# Minibinder designs against a DUF3303 domain-containing protein

The target was a DUF3303 domain-containing protein from the Bacteroidota/Chlorobiota group.

Target sequence: MDRYLVISPHIEADCKRAIVAIEAAGFITHFDWGCKGGEHCGWAIVEADSAKEAMLVVPSNSRQTARAVKLVKFSPAEVMAMHKP

Starting binder: GRDLKRDFFRQMADLIREVYRRGLSIREFTRRAQRIIRNFKRQLRRRGINLDEMVDQVEQLVLLVKILARKGFTARDLRDVLRKLRAIYRDHVS

The two are predicted to dock like this:
């Protein structure tokens, strides 16, 4: 499985409904929220077999405006190898 | 119908219990869960029944089981997941 950043924007009026639905599905501990900082969006990093599977952490009625981004990490050694003289 | 839904949920519950009791690999769990879901979807198509939201909620639960299993699937996890599965069934029976 790969790591995905799931990005789920929502209008302010839907924020409570989205939080409640994600808790019911069991994914609330995977989400960070921007609502109290003025950004009406939820973000989750999850492991999944595909971007389509990762999107399942978002309720179906909010999934149209969501996206999943496959993540990669770079180690310091990998970065140093890019600049080897 | 009702017998089709009941059988689907029984198969899913039995598979989830097997993860706990036998420590199924994530790959084996995924393979069996996908087969159960594919077979159910085929049966729904044959009958012209639309349960897309219910199937979506079960697919959400399958992902939750996979995530929990990577951390070591506990008895509490089993209880919580089976409660969620029963809630999905209850919400779509009527």

All structures and binding outcomes described here were predicted by computation, not measured.

## Design 1: L63N+L64W

With L63N+L64W, computed binding fell sharply, and the starting binder remained the incumbent. On binder helix 3, L63 had rested against target F27 and E53, and L64 against target G26 and F27. The variant could not be placed reliably on the target. A polar amide may have suited this aromatic surface poorly, or tryptophan may have been too bulky, but the pair did not separate these possibilities.

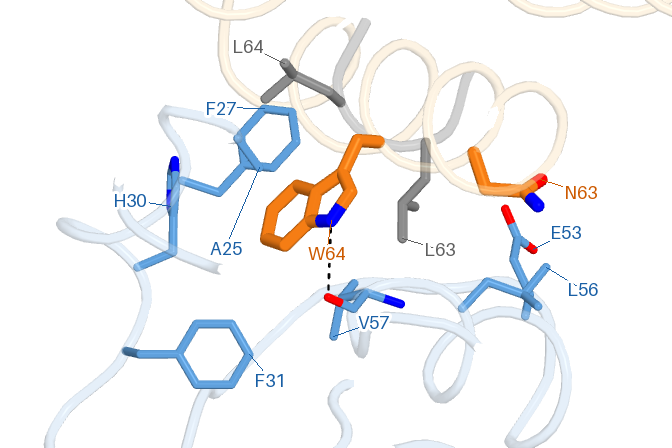
L63N and L64W near target F27, E53, L56 and V57, with old side chains gray, new ones orange and target residues blue. Only one of the repeated predictions is pictured each time, with dashes for its possible hydrogen bonds; only those that persist from model to model count as bonds in the text.

## Design 2: E59F

E59F left computed binding essentially unchanged and was not kept. Binder E59, on helix 3, had leaned on target L56, and phenylalanine did the same. The ring found no new partner, which may explain why extra hydrophobic surface brought no benefit.

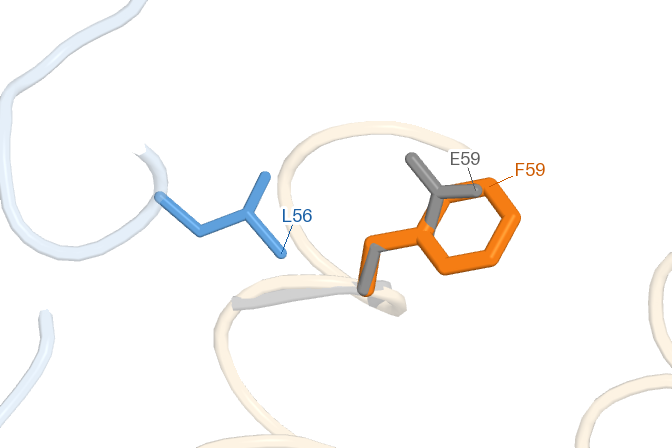
E59F beside target L56.

## Design 3: K66L

K66L was expected to hurt binding badly and was dropped. The lysine on binder helix 3 had formed salt bridges with target D49 and E53. With leucine there, no dependable binding arrangement emerged. This acidic patch probably needed a positive partner, a role that a short hydrocarbon side chain could not fill.

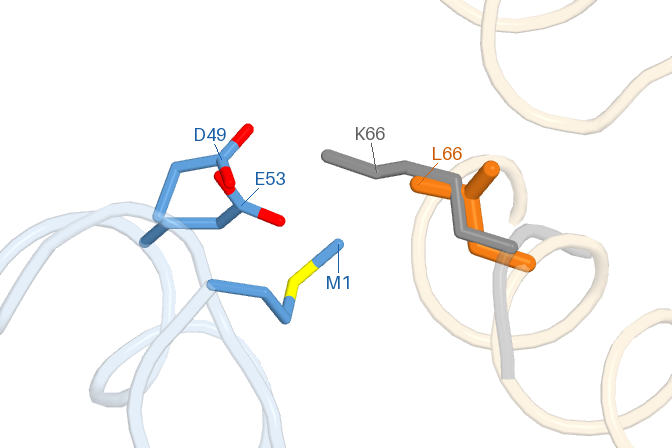
K66L with target M1, D49 and E53.

## Design 4: I88R

Computed binding went up with I88R, which became the incumbent. I88, on binder helix 4, had made no consistent contact with the target, whereas arginine just grazed target A24 and A25. Its greater reach may have helped, although so light a touch did not fully explain the gain.

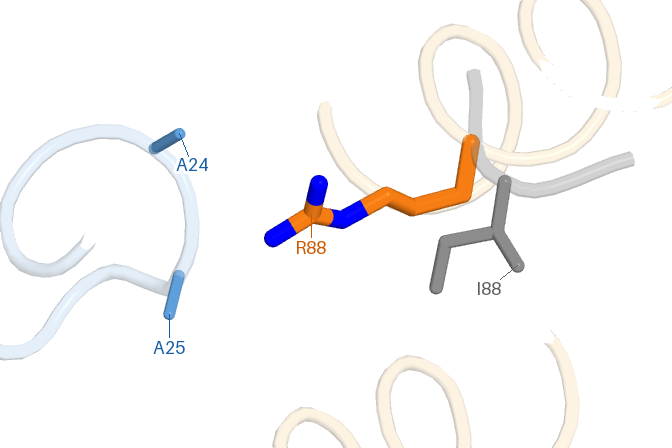
I88R near target A24 and A25.

## Design 5: E53M+L64F

E53M+L64F sent computed binding far below the incumbent's, and both replacements were discarded. Binder E53, on helix 3, had hydrogen-bonded to target S60, while binder L64 lay against target G26 and F27. The variant's position on the target was uncertain. Methionine would be a poor partner for a serine hydroxyl, and phenylalanine needs more room than leucine, so either could have contributed.

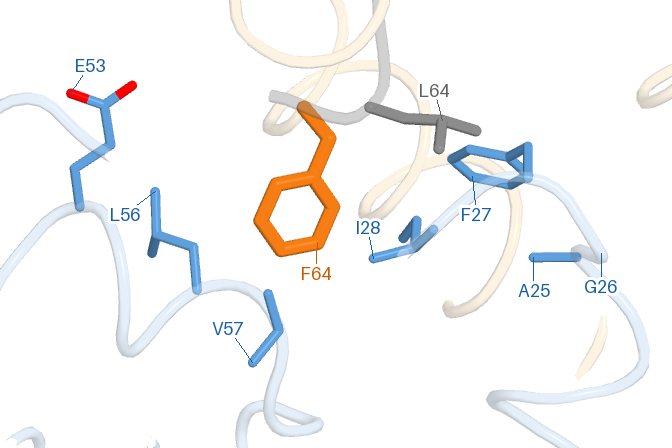
L64F among target residues including G26, F27 and I28.

## Design 6: Q60L+K84E

Q60L+K84E was expected to hurt binding, so the incumbent stayed. Binder Q60, on helix 3, had touched target L56 and hydrogen-bonded to its backbone. Leucine gave up that bond and lay against target I28, L56 and V57. On helix 4, binder K84 had bonded to the backbone of target E23 and A24 and touched A25 and G26; glutamate met target F27 instead.

The binder also shifted. Its L61 reached target F27 and its L63 moved from F27 to I28 and A48, while its L64 left target G26 and its R70 no longer packed against target E47. The new nonpolar contacts apparently did not make up for the lost hydrogen bonds, though neither replacement could be blamed alone.

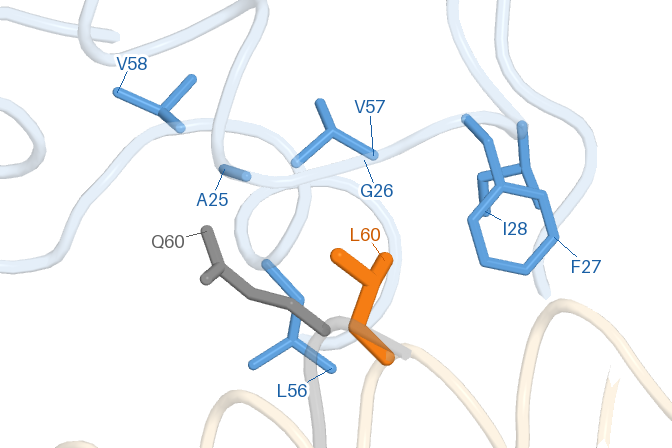
Q60L with target residues including I28, L56 and V57.

## Design 7: L63F

L63F raised computed binding and joined R88 in the incumbent. Leucine had touched target F27 and E53. Phenylalanine kept those partners and also reached target V46, A48, A54, L56 and V57, probably filling a largely hydrophobic pocket more completely. Binder I67 now met target F27 too. The design came out ahead even though binder R70 lost its packing and salt bridge with target E47.

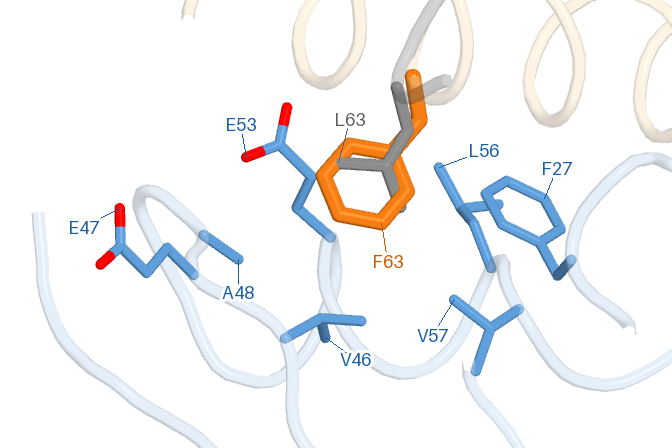
L63F amid target F27, V46, A48, E53, L56 and V57.

## Design 8: E59R+L64Y

Computed binding held steady with E59R+L64Y, and neither replacement was carried forward. Binder E59 had only brushed target L56, and arginine settled more fully against it. Tyrosine covered target G26 and F27, just as binder L64 had. An aromatic ring could therefore fit at position 64, at least in this combination, but it reached nothing new.

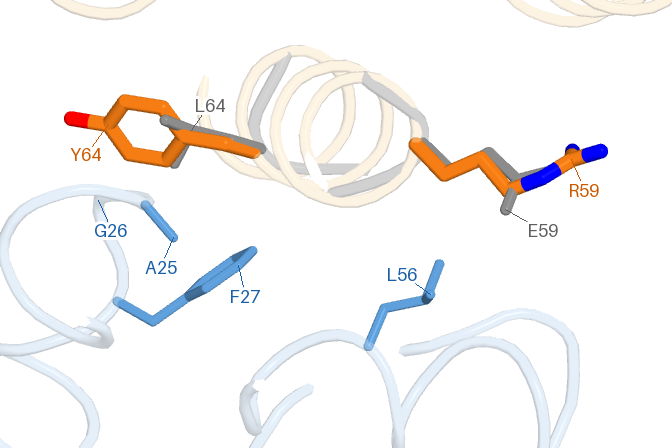
E59R and L64Y with target A25, G26, F27 and L56.

## Design 9: D56F+Q60Y

A steep drop in computed binding followed D56F+Q60Y, leaving the incumbent in place. Binder D56, on helix 3, had formed a salt bridge with target R63, and binder Q60 had hydrogen-bonded to the backbone of target L56. No trustworthy complex was obtained for the variant. Phenylalanine removed the charge pairing and tyrosine put a bulky ring in place of the amide, and either could have unsettled this polar stretch.

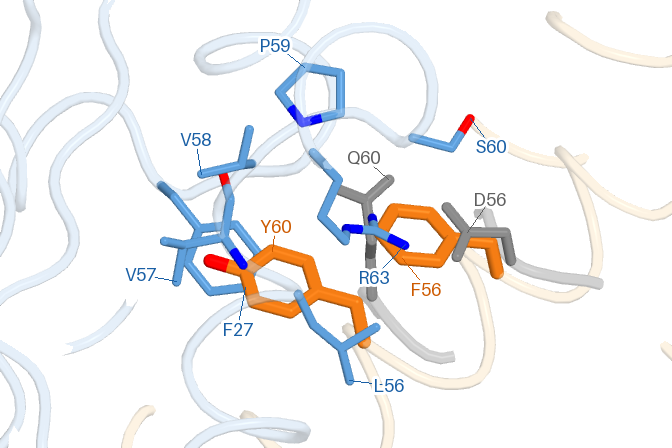
D56F and Q60Y laid onto the incumbent's pose, near target L56, V57, S60 and R63.

## Design 10: F63H

F63H was expected to hurt binding severely and was rejected. Histidine still touched target F27, E53 and L56, but lost the contacts that binder F63 had made with target V46, A48, A54 and V57. A ring alone was evidently not enough. The smaller, more polar imidazole probably filled the pocket less well and was costlier to remove from water.

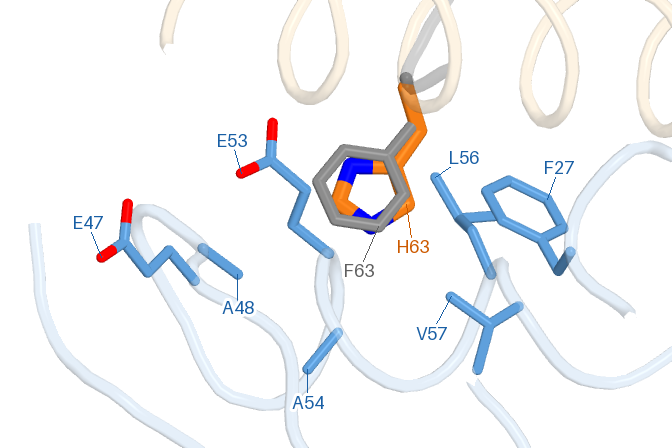
F63H with target residues including F27, A48, E53, A54, L56 and V57.

## Design 11: L64F+R88V

Under L64F+R88V, computed binding went down, and the incumbent was retained. Phenylalanine preserved binder L64's contacts with target G26 and F27. Binder R88 had lightly touched target A21, A24 and A25, whereas valine made no lasting contact. Binder E53 gained a hydrogen bond to target S60, without rescuing the design. Losing arginine's reach would fit the earlier gain from I88R, but a cost from L64F could not be excluded.

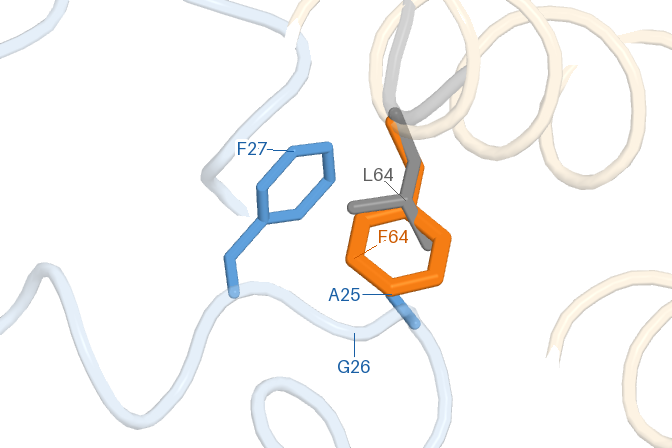
L64F beside target A25, G26 and F27.

## Design 12: E59K+K84R

E59K+K84R was expected to help binding, and both replacements entered the incumbent. Lysine at binder position 59 lay against target L56, which glutamate had only skimmed. R84 did what binder K84 had done: it hydrogen-bonded to the backbone of target E23 and A24, formed a salt bridge with E23 and touched G26. Arginine's broad guanidinium group may have suited these oxygen atoms better, but the contacts changed little and did not show which replacement mattered.

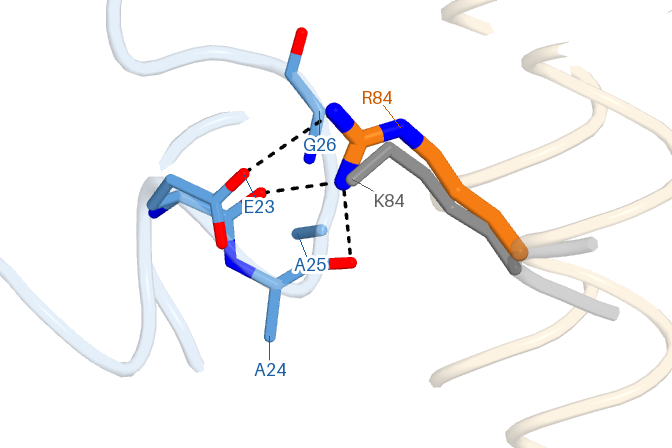
K84R with target E23, A24, A25 and G26.

## Design 13: D91E

D91E made no appreciable difference to computed binding and was set aside. Neither aspartate nor the longer glutamate at this position on binder helix 4 engaged the target consistently, and the charge stayed the same.

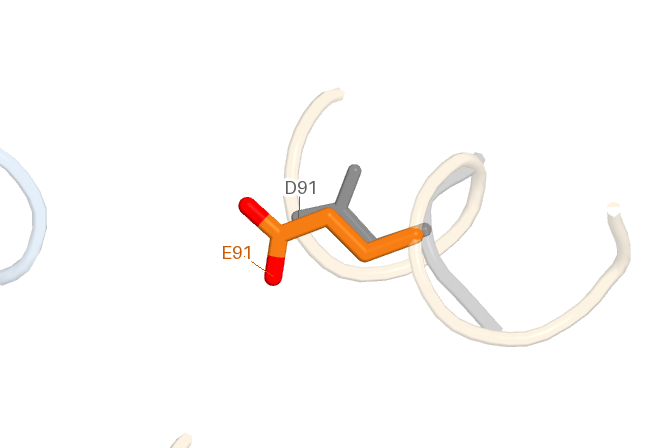
D91E, with no target residue close enough to be drawn.

## Design 14: A69I+D91E

With A69I+D91E, computed binding stayed level, and the incumbent stood. Binder positions 69 and 91 lacked regular target contacts both before and after. Although position 69 lay on helix 3 beside interface residue R70, its larger side chain presumably pointed away from the target.

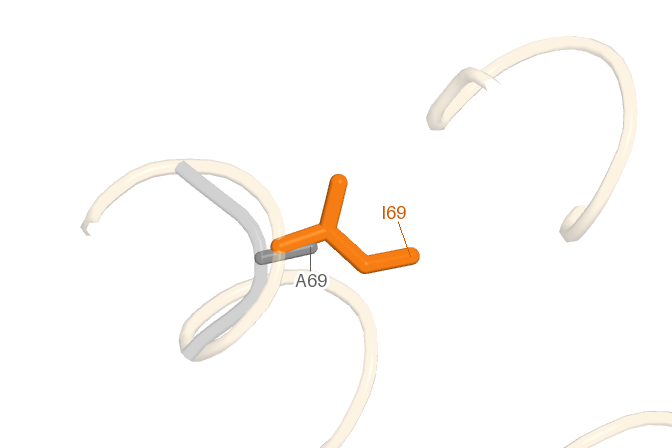
A69I, with no target residue near enough to show.

## Design 15: R17E

R17E was expected neither to help nor to hurt binding, and was not adopted. This position on binder helix 1 had no stable target contact with either side chain, which probably explained why even a charge reversal was tolerated.

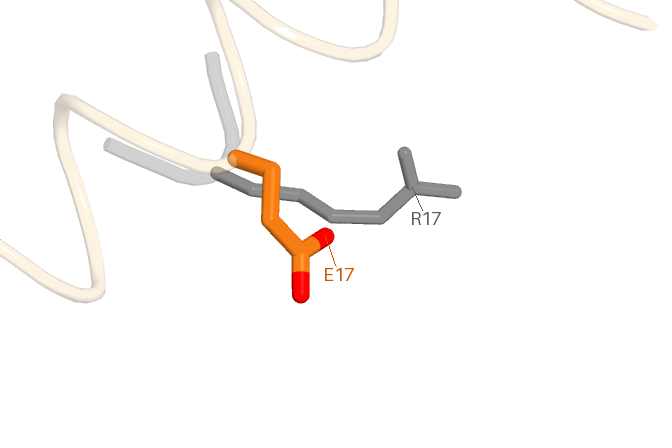
R17E, with no target residue within drawing range.

## Design 16: I67L+R84N

I67L+R84N lowered computed binding and did not displace the incumbent. Binder I67, on helix 3, had touched target F27, and leucine added target H30 and V46. Asparagine at binder position 84 kept the hydrogen bond to the target A24 backbone, but lost arginine's backbone bond and salt bridge with target E23, along with its contact with G26. The shorter, neutral side chain was the likelier cause, although it was not tested alone.

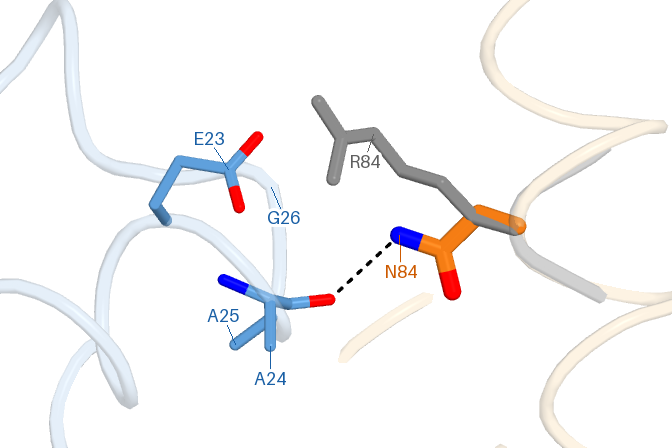
R84N with target E23, A24, A25 and G26.

## Design 17: D80E

Computed binding was about the same after D80E, which was not kept. Neither acid at this site on binder helix 4 held a contact with the target. Elsewhere, binder R88 settled against target A24 and binder Q60 stopped packing against target L56, with no clear net effect.

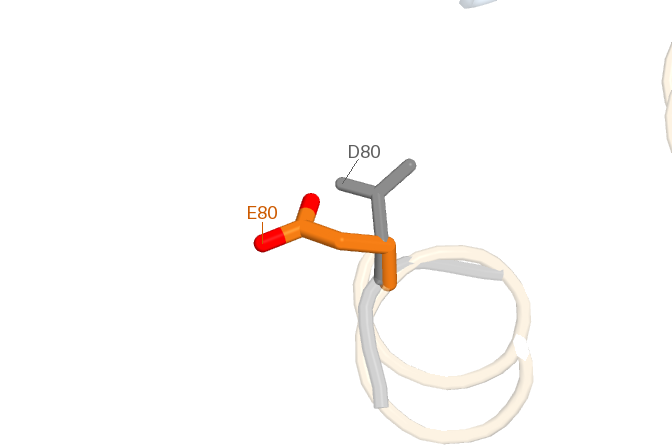
D80E, with no target residue close enough to appear.

## Design 18: R17E+R22K

R17E+R22K had no evident effect on computed binding, and the incumbent remained. Both positions on binder helix 1 stayed without persistent target contacts. Binder R88 came to rest on target A24, while binder K59 and Q60 lost their packing against target L56. Those contacts seemed able to vary at little predicted cost.

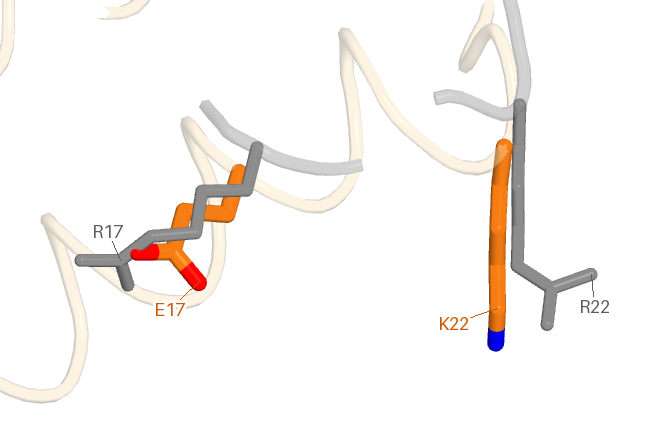
R17E and R22K, with no target residue near enough to be drawn.

## The final incumbent

Design 12 was the best overall, carrying E59K+L63F+K84R+I88R. Its computed binding was far above the starting binder's, and its interface was predicted with confidence.

Final binder: GRDLKRDFFRQMADLIREVYRRGLSIREFTRRAQRIIRNFKRQLRRRGINLDEMVDQVKQLVFLVKILARKGFTARDLRDVLRRLRARYRDHVS

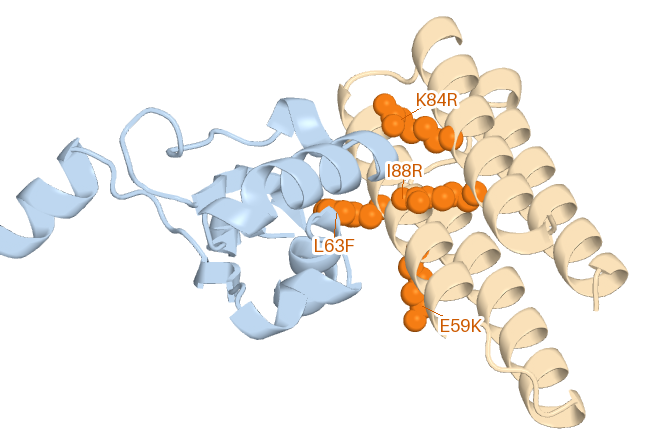
The whole final complex, with the target pale blue, the binder pale orange and side chains that differ from the start as orange spheres.

## What the predictions favored against this target

The predictions favored a hydrophobic center on binder helix 3. At position 63, phenylalanine suited the pocket around target F27, V46, A48, A54, L56 and V57 better than leucine and far better than histidine. Binder L64 and I67 flanked it against target F27, and aromatic rings at position 64 never appeared in an improved design.

Around that center, the predictions favored matched charges and hydrogen bonds. Binder K66 paired with target D49 and E53, and replacing it with leucine was very costly. Binder D56 met target R63, Q60 the target L56 backbone, and E53 target S60; nonpolar or aromatic replacements at these sites fared poorly, though only paired changes were tried. Binder R70 touched target M1 and bonded to the E47 backbone, but was never varied.

On helix 4, the favored side chains were long and positive: arginine or lysine at position 84 for target E23 and the nearby backbone, and arginine at 88 near target A24 and A25. Binder position 59 accepted varied side chains against target L56, and the replacements at 17, 22, 69, 80 and 91 changed little. The main things to avoid were a polar residue in the central pocket and the sacrifice of surrounding salt bridges or hydrogen bonds for extra hydrophobic contact.